# Redesigning a minibinder against C11orf68

The target was human UPF0696 protein C11orf68.

Target sequence: EDGFTAEHLAAEAMAADMDPWLVFDARTTPATELDAWLAKYPPSQVTRYGDPGSPNSEPVGWIAVYGQGYSPNSGDVQGLQAAWEALQTSGRPITPGTLRQLAITHHVLSGKWLMHLAPGFKLDHAWAGIARAVVEGQLQVAKVSPRAKEGGRQVICVYTDDFTDRLGVLEADSAIRAAGIKCLLTYKPDVYTYLGIYRANRWHLCPTLYESRFQLGGSARGSRVLDRANNVELT

Starting binder sequence: DPEEKEELIEKLIELIRRALERARRLAEEGRVDEAKWLLIKARIIAYIYAEMTGDPELVREVMREAVEILREIAEKTGDPKAEEALKLAEELLKSVE

Predicted complex (target, then binder):
Amino acid sequence: EDGFTAEHLAAEAMAADMDPWLVFDARTTPATELDAWLAKYPPSQVTRYGDPGSPNSEPVGWIAVYGQGYSPNSGDVQGLQAAWEALQTSGRPITPGTLRQLAITHHVLSGKWLMHLAPGFKLDHAWAGIARAVVEGQLQVAKVSPRAKEGGRQVICVYTDDFTDRLGVLEADSAIRAAGIKCLLTYKPDVYTYLGIYRANRWHLCPTLYESRFQLGGSARGSRVLDRANNVELT
Amino acid sequence: DPEEKEELIEKLIELIRRALERARRLAEEGRVDEAKWLLIKARIIAYIYAEMTGDPELVREVMREAVEILREIAEKTGDPKAEEALKLAEELLKSVE
């Protein structure tokens, strides 16, 4: 639709992946140091390329917090990509079910809740709440993009370890809402990212598996969650 | 917008070049796992390019370069992880050529 918006965002994310990250790692850093770190590196002030007056003098691709229980999930991404190539030439239908099965077979099960916020207090406050939830153990790992250009929205990614574990994904949504976040959240399994599948694709796949909308007074979780693949409310 | 599309295509190609160059440098330093992840990323970017253009040739070019890089790592280091990754990359390349 909007030409290549998803592809532009993907290219920026790939570039960011290759630059240095600013990381608070709860596995090696005491939780008492988190507030000072958040004050030093608010995402609305950390600049992508180290602008004058920012807290960083070098490029920063991502700002991240790793929880105490975070165990990097390397999954069999090379095998996943190989199976994907074979599937495309096999003549078999490519459906959300086949992507799910590829992900399961190769243990590429991670996914993420995404939120987009403008630079400023609201973004920094949301990030601080998410970072605290990660360090306190309600969430496992999160990252936020740095400030890249004036007026541009930044993204917070909150990871879960198994997109097929619906309860776990919903628990992460609840933890995000408990941190006071009221904006729209969308959930994307990482398998789509590793195969380069974005919104405009020839198979008509939808990389967004779930949407979460804040709901005042209506739900114990504080949100309504929609399964995009089946157009079914889960909450 | 054809002009915006062409700029994005050029950006994707440059990102692939950057990822492959860094993977080769890491390989020369013996940092096999880091090199492997950059090769995976280059392929993801090539997938995006192929979808945008309808042209799969860049994916094949990235696969060929990945085989060359992995072969050099395996020969210089004898690392079993590099040898395994090389065999898989060679098998994959043969399946699409």

Nothing was measured in the laboratory: all structures and effects on binding were computed predictions.

## Round 1: Leu92Lys

Leu92, on binder helix 4, lay against target Ala82 and Glu85. Leu92Lys was predicted to leave binding essentially unchanged, so the starting design remained the current lead. Lysine still touched target Ala82 but made no salt bridge with Glu85, which may explain why the added charge brought no benefit.

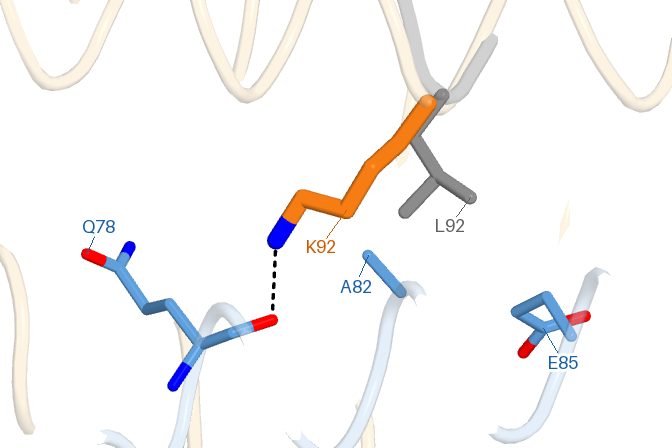
Leu92Lys near target Gln78, Ala82 and Glu85, with the old side chain gray, the new one orange and target residues blue. These views use one predicted model apiece and draw its polar contacts as dashes; some don't hold up in repeat predictions, and the text doesn't count them.

## Round 2: Ala85Arg + Leu92Ala

On binder helix 4, Ala85 made a backbone hydrogen bond to target Gln78, while Leu92 touched target Ala82 and Glu85. In the model, this variant looked like a better binder, and it became the current lead.

Arginine kept the hydrogen bond and added packing against target Gln78, while alanine still reached target Ala82. Binder Ile40 also gained a backbone hydrogen bond to target Gln81. A smaller residue 92 may have let the helices settle better, but neither replacement was tested alone.

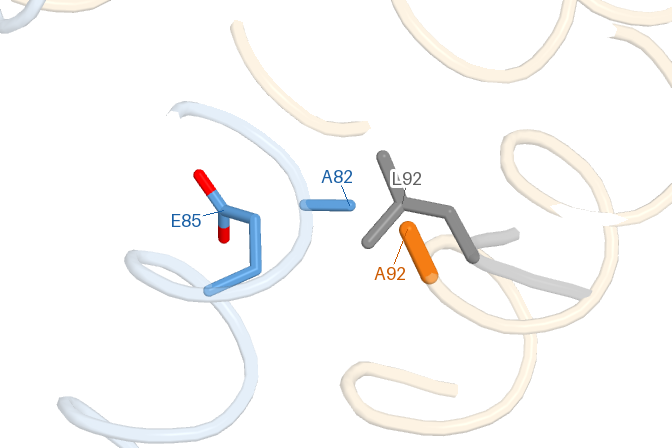
Leu92Ala beside target Ala82 and Glu85.

## Round 3: Arg85Ala + Ala89Ile

Binder Arg85 leaned on target Gln78 and hydrogen-bonded to it through the backbone; Ala89, a turn along helix 4, only grazed that glutamine. The pair did not appreciably move predicted binding and was dropped.

Ala85 scarcely reached target Gln78, and Ile89 found no lasting partner. Gains elsewhere, including binder Ile40 against target Gln78, may have compensated.

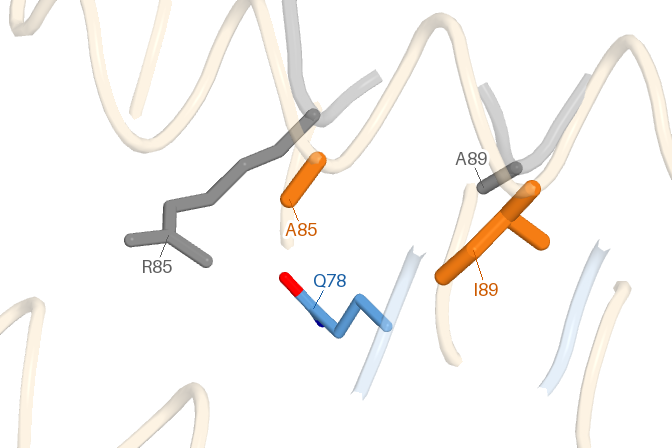
Arg85Ala + Ala89Ile with target Gln78.

## Round 4: Arg85Ala + Ser95Ala

Binder Arg85 still engaged target Gln78, and Ser95, near the end of helix 4, brushed target Glu85, Ala86 and Thr89. With both replaced by alanine, binding was expected to be tighter, and this became the current lead.

Ala85 kept the backbone hydrogen bond, so that bond needed no arginine. Ala95 only grazed target Thr89. Alanine favors helices more than serine does, which might have helped, but the contacts did not explain the gain, and the credit belonged to the pair.

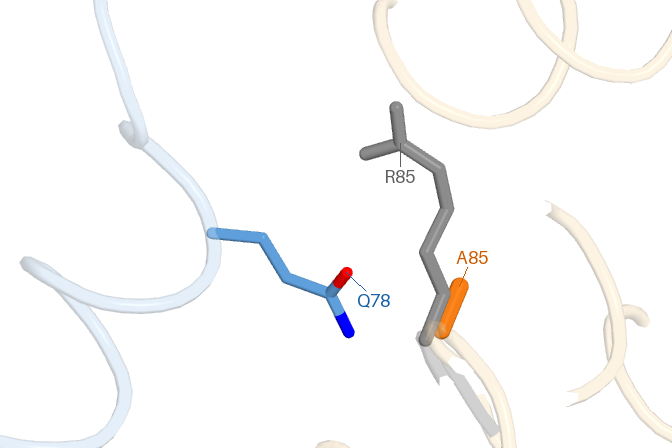
Arg85Ala beside target Gln78.

## Round 5: Val32Pro + Ala95Ser

Val32, on binder helix 2, had no stable contact with the target, and binder Ala95 lightly touched target Thr89. For this variant, the predicted strength of binding persisted, and the current lead stood.

Proline likewise stayed off the target, while serine skimmed target Glu85, Ala86 and Thr89. Binder Arg18 lost a salt bridge to target Asp19 at no evident cost. Both replaced positions seemed peripheral.

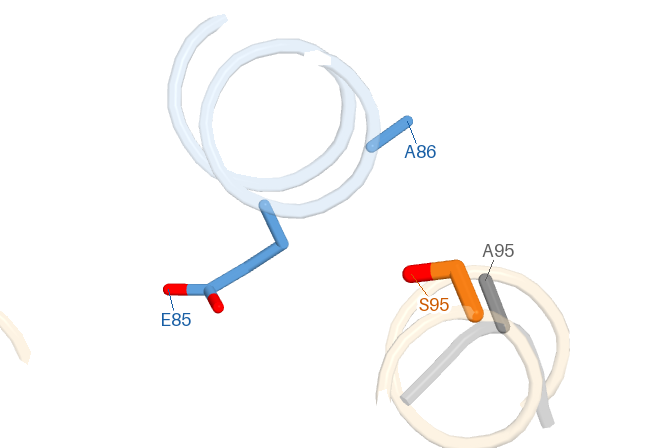
Ala95Ser near target Glu85 and Ala86.

## Round 6: Leu70Ile + Ala95Ser

Leu70, on binder helix 3, just reached target Gln78, as binder Ala95 did target Thr89. These replacements left modelled binding about the same and were not kept.

Isoleucine preserved both the hydrophobic character and the faint contact, and serine again made only glancing ones. A second neutral result with serine suggested that Ala95 mattered little by itself.

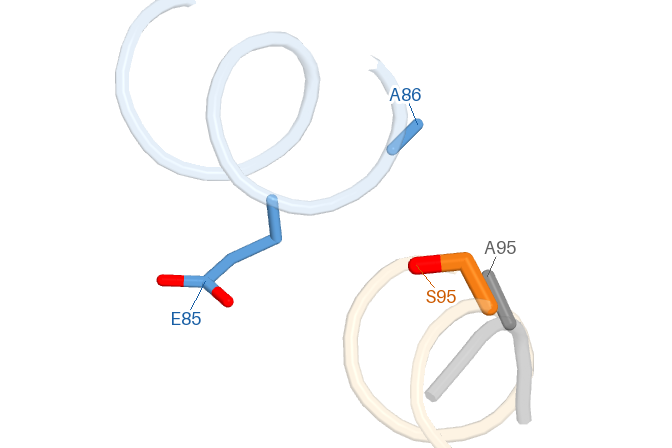
Ala95Ser alongside target Glu85 and Ala86.

## Round 7: Leu26Lys + Ala66Ser + Leu88Lys

Binder Leu26 on helix 1 and Ala66 on helix 3 had no regular target partners; Leu88 on helix 4 rested on target Gln78 and Ala82. In the prediction, the variant looked neither better nor worse than the current lead, which was retained.

Only Lys88 of the three engaged the target, keeping Gln78 and trading Ala82 for a salt bridge with Asp76. Other salt bridges appeared, but binder Ile40 lost its hydrogen bond to target Gln81. Exposed charges are already well satisfied by water, so pairing them may have gained little.

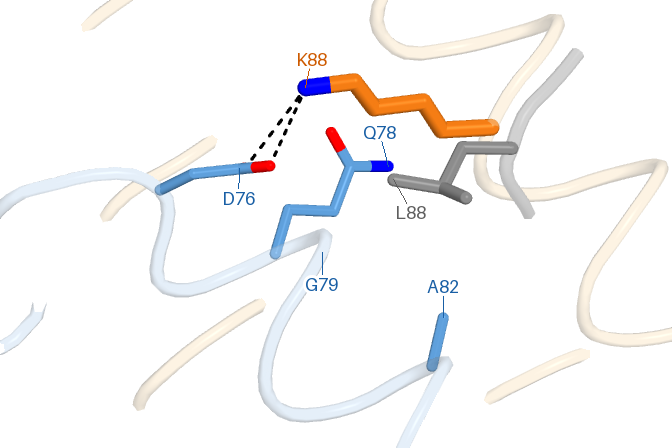
Leu88Lys with target Asp76, Gln78, Gly79 and Ala82.

## Round 8: Ala92Arg + Ala95Ser

On binder helix 4, Ala92 sat against target Ala82, and Ala95 grazed target Thr89. Adding these replacements was expected to make binding far weaker, and they were discarded.

Arg92 touched target Gln78 and Ala82, but binder Leu88 lost both contacts, binder Ala85 lost its hydrogen bond, and Ser95 had no stable partner. Because serine had been tolerated twice, arginine was the likelier cause, perhaps crowding helix 4 out of position. The neutral lysine of round 1 had replaced an already bulky leucine.

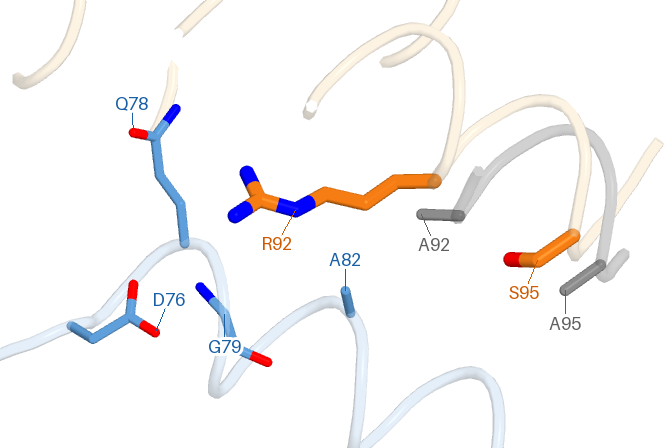
Ala92Arg + Ala95Ser with target Asp76, Gln78, Gly79 and Ala82.

## Round 9: Arg43Lys

Arg43, on binder helix 2, lay against target Gln81 and formed a salt bridge with target Glu85. For the Arg43Lys variant, the computed strength of binding grew slightly, making it the current lead.

Lysine kept both interactions and also packed against target Glu85. Binder Val96 gained contact with target Glu85 and Thr89, and binder Leu8 with target Phe4. The more compact side chain probably fitted a little better while supplying the same charge.

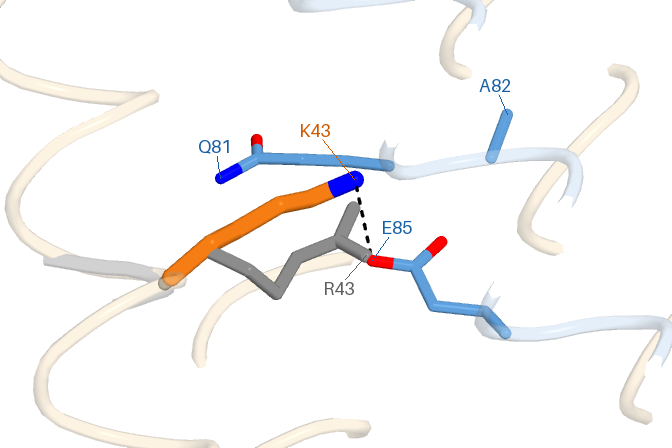
Arg43Lys beside target Gln81, Ala82 and Glu85.

## Round 10: Lys43Arg + Ala66Ser + Ala95Ser

Binder Lys43 touched target Gln81 and paired with Glu85; binder Ala66 had no lasting contact, and Ala95 brushed target Thr89. The combination slightly weakened predicted binding and was set aside.

Arginine retained the salt bridge but not the packing on target Glu85, and binder Glu51 lost its packing on target Arg202. The serines contacted little or nothing. The result was consistent with undoing round 9.

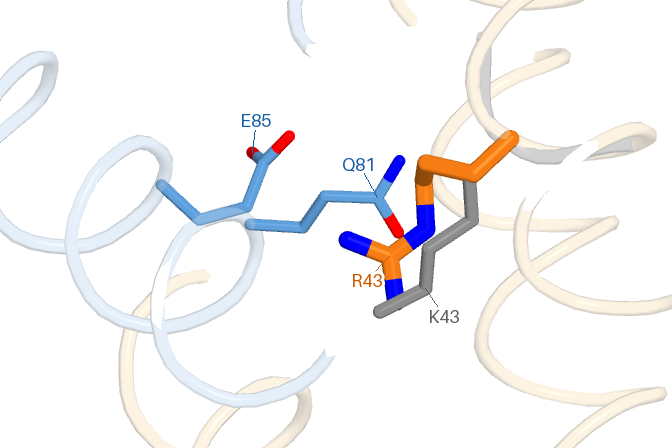
Lys43Arg with target Gln81 and Glu85.

## Round 11: Lys43Met + Ala95Ser

Binder Lys43 lay across target Gln81 and Glu85, balancing the latter's charge, while binder Ala95 skimmed target Thr89. In the model, this variant looked like a far worse binder than the current lead, and it was not kept.

Uncharged methionine could form no salt bridge and hardly reached either partner. Ser95 settled against target Ala86, but binder Ala85 lost its hydrogen bond and Val96 its contact with target Thr89. Losing the charge pair may have shifted helix 4 as well.

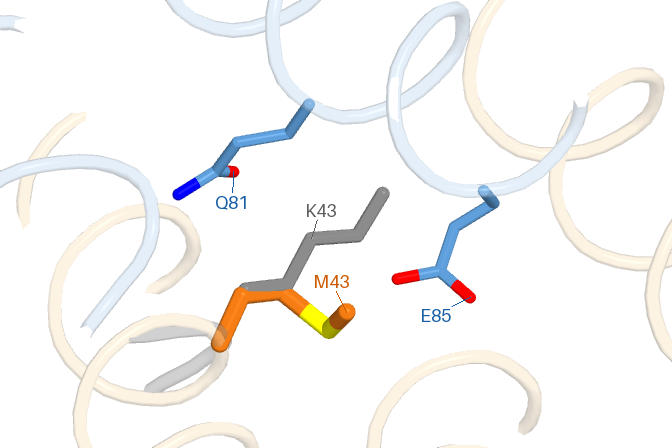
Lys43Met near target Gln81 and Glu85.

## Round 12: Lys43Leu + Ala95Ser

The same binder residues were replaced: Lys43, against target Gln81 and Glu85, and Ala95, near target Thr89. This pair impaired predicted binding, so the current lead stood.

Leucine touched target Gln81 but not Glu85. Ser95 packed against target Glu85 and Ala86 and made a backbone hydrogen bond to Thr89, yet these gains apparently could not replace the salt bridge.

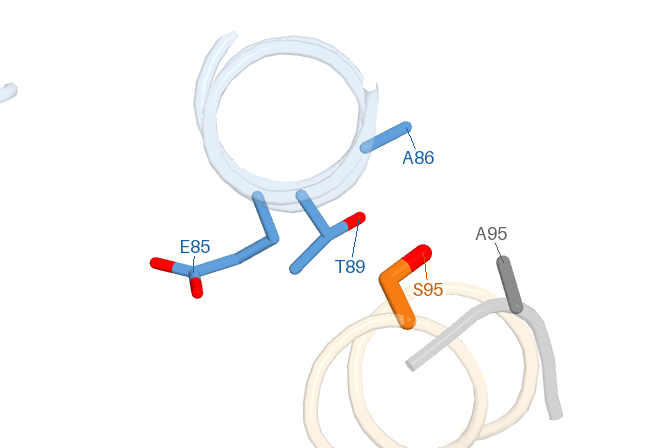
Ala95Ser with target Glu85, Ala86 and Thr89.

## Round 13: Lys43Arg + Leu70Gln + Ala95Ser

Binder Lys43 engaged target Gln81 and Glu85, while Leu70 and Ala95 grazed target Gln78 and Thr89, respectively. Together the replacements were expected to make binding weaker, and none was carried forward.

This time arginine touched target Gln81 without a salt bridge, and binder Ala85 lost its hydrogen bond. Gln70 and Ser95 kept only faint contacts. A polar residue at 70 might have disturbed the binder's own packing, though its effect was not isolated.

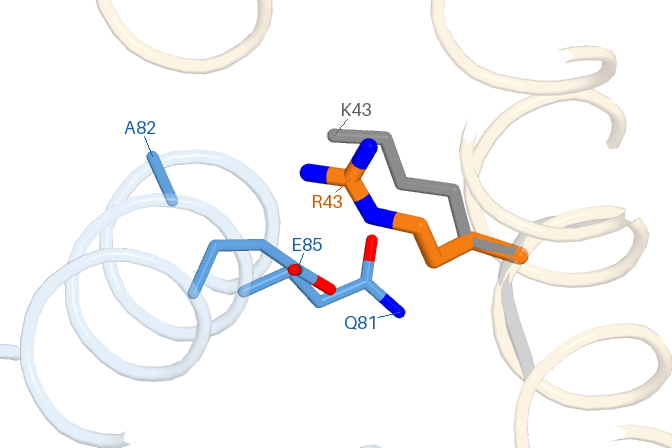
Lys43Arg beside target Gln81, Ala82 and Glu85.

## Round 14: Lys11His + Arg22Met

On binder helix 1, Lys11 rested on target Ala11, and Arg22 hydrogen-bonded to the backbone of target Met18. The predicted strength of binding held about level, and the current lead was retained.

Histidine only brushed target Ala11 and Glu12, while methionine packed against target Met18. Binder Arg18 took over the hydrogen bond to that residue, which may have offset the losses.

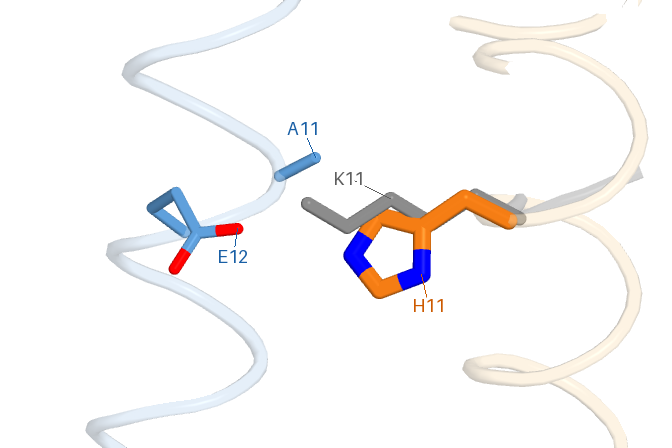
Lys11His near target Ala11 and Glu12.

## The resulting design

The best design came from round 9. It carried Arg43Lys + Leu92Ala + Ser95Ala and was predicted to bind far better than the start, with a confidently modelled interface.

Final binder sequence: DPEEKEELIEKLIELIRRALERARRLAEEGRVDEAKWLLIKAKIIAYIYAEMTGDPELVREVMREAVEILREIAEKTGDPKAEEALKLAEEALKAVE

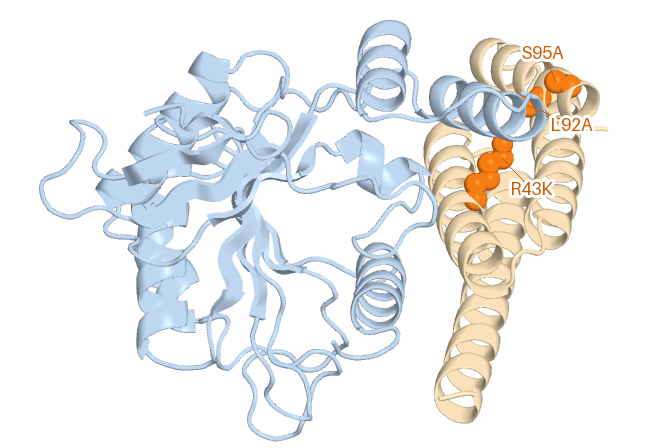
The whole final complex, with the target pale blue, the binder pale orange and the side chains of Arg43Lys + Leu92Ala + Ser95Ala as orange spheres.

## What the target wanted from a binder

In the predictions, binder helix 2 carried much of the interface. Its Leu38, Ile40, Ile44, Ile45 and Ile48 covered target Met14, Met18, Val77, Tyr194 and Tyr198. Binder Tyr47 lay against target Trp84 and hydrogen-bonded to Glu85, while binder Lys41 and Glu51 paired with target Asp17 and Arg202. On helix 1, Leu8 and Leu15 covered target Phe4, Ala11 and Ala15. None of these binder positions was varied, so their importance was inferred from contacts alone.

The predictions favored a positive side chain at binder position 43, paired with target Glu85, with lysine slightly ahead of arginine. On helix 4, they favored a small residue at 92 facing target Ala82 and generally a backbone hydrogen bond from position 85 to target Gln78, with alanine or serine acceptable at 95. They disfavored designs with an uncharged hydrophobic residue at 43, arginine at 92 and, less certainly, glutamine at 70. Extra salt bridges elsewhere did not guarantee tighter predicted binding.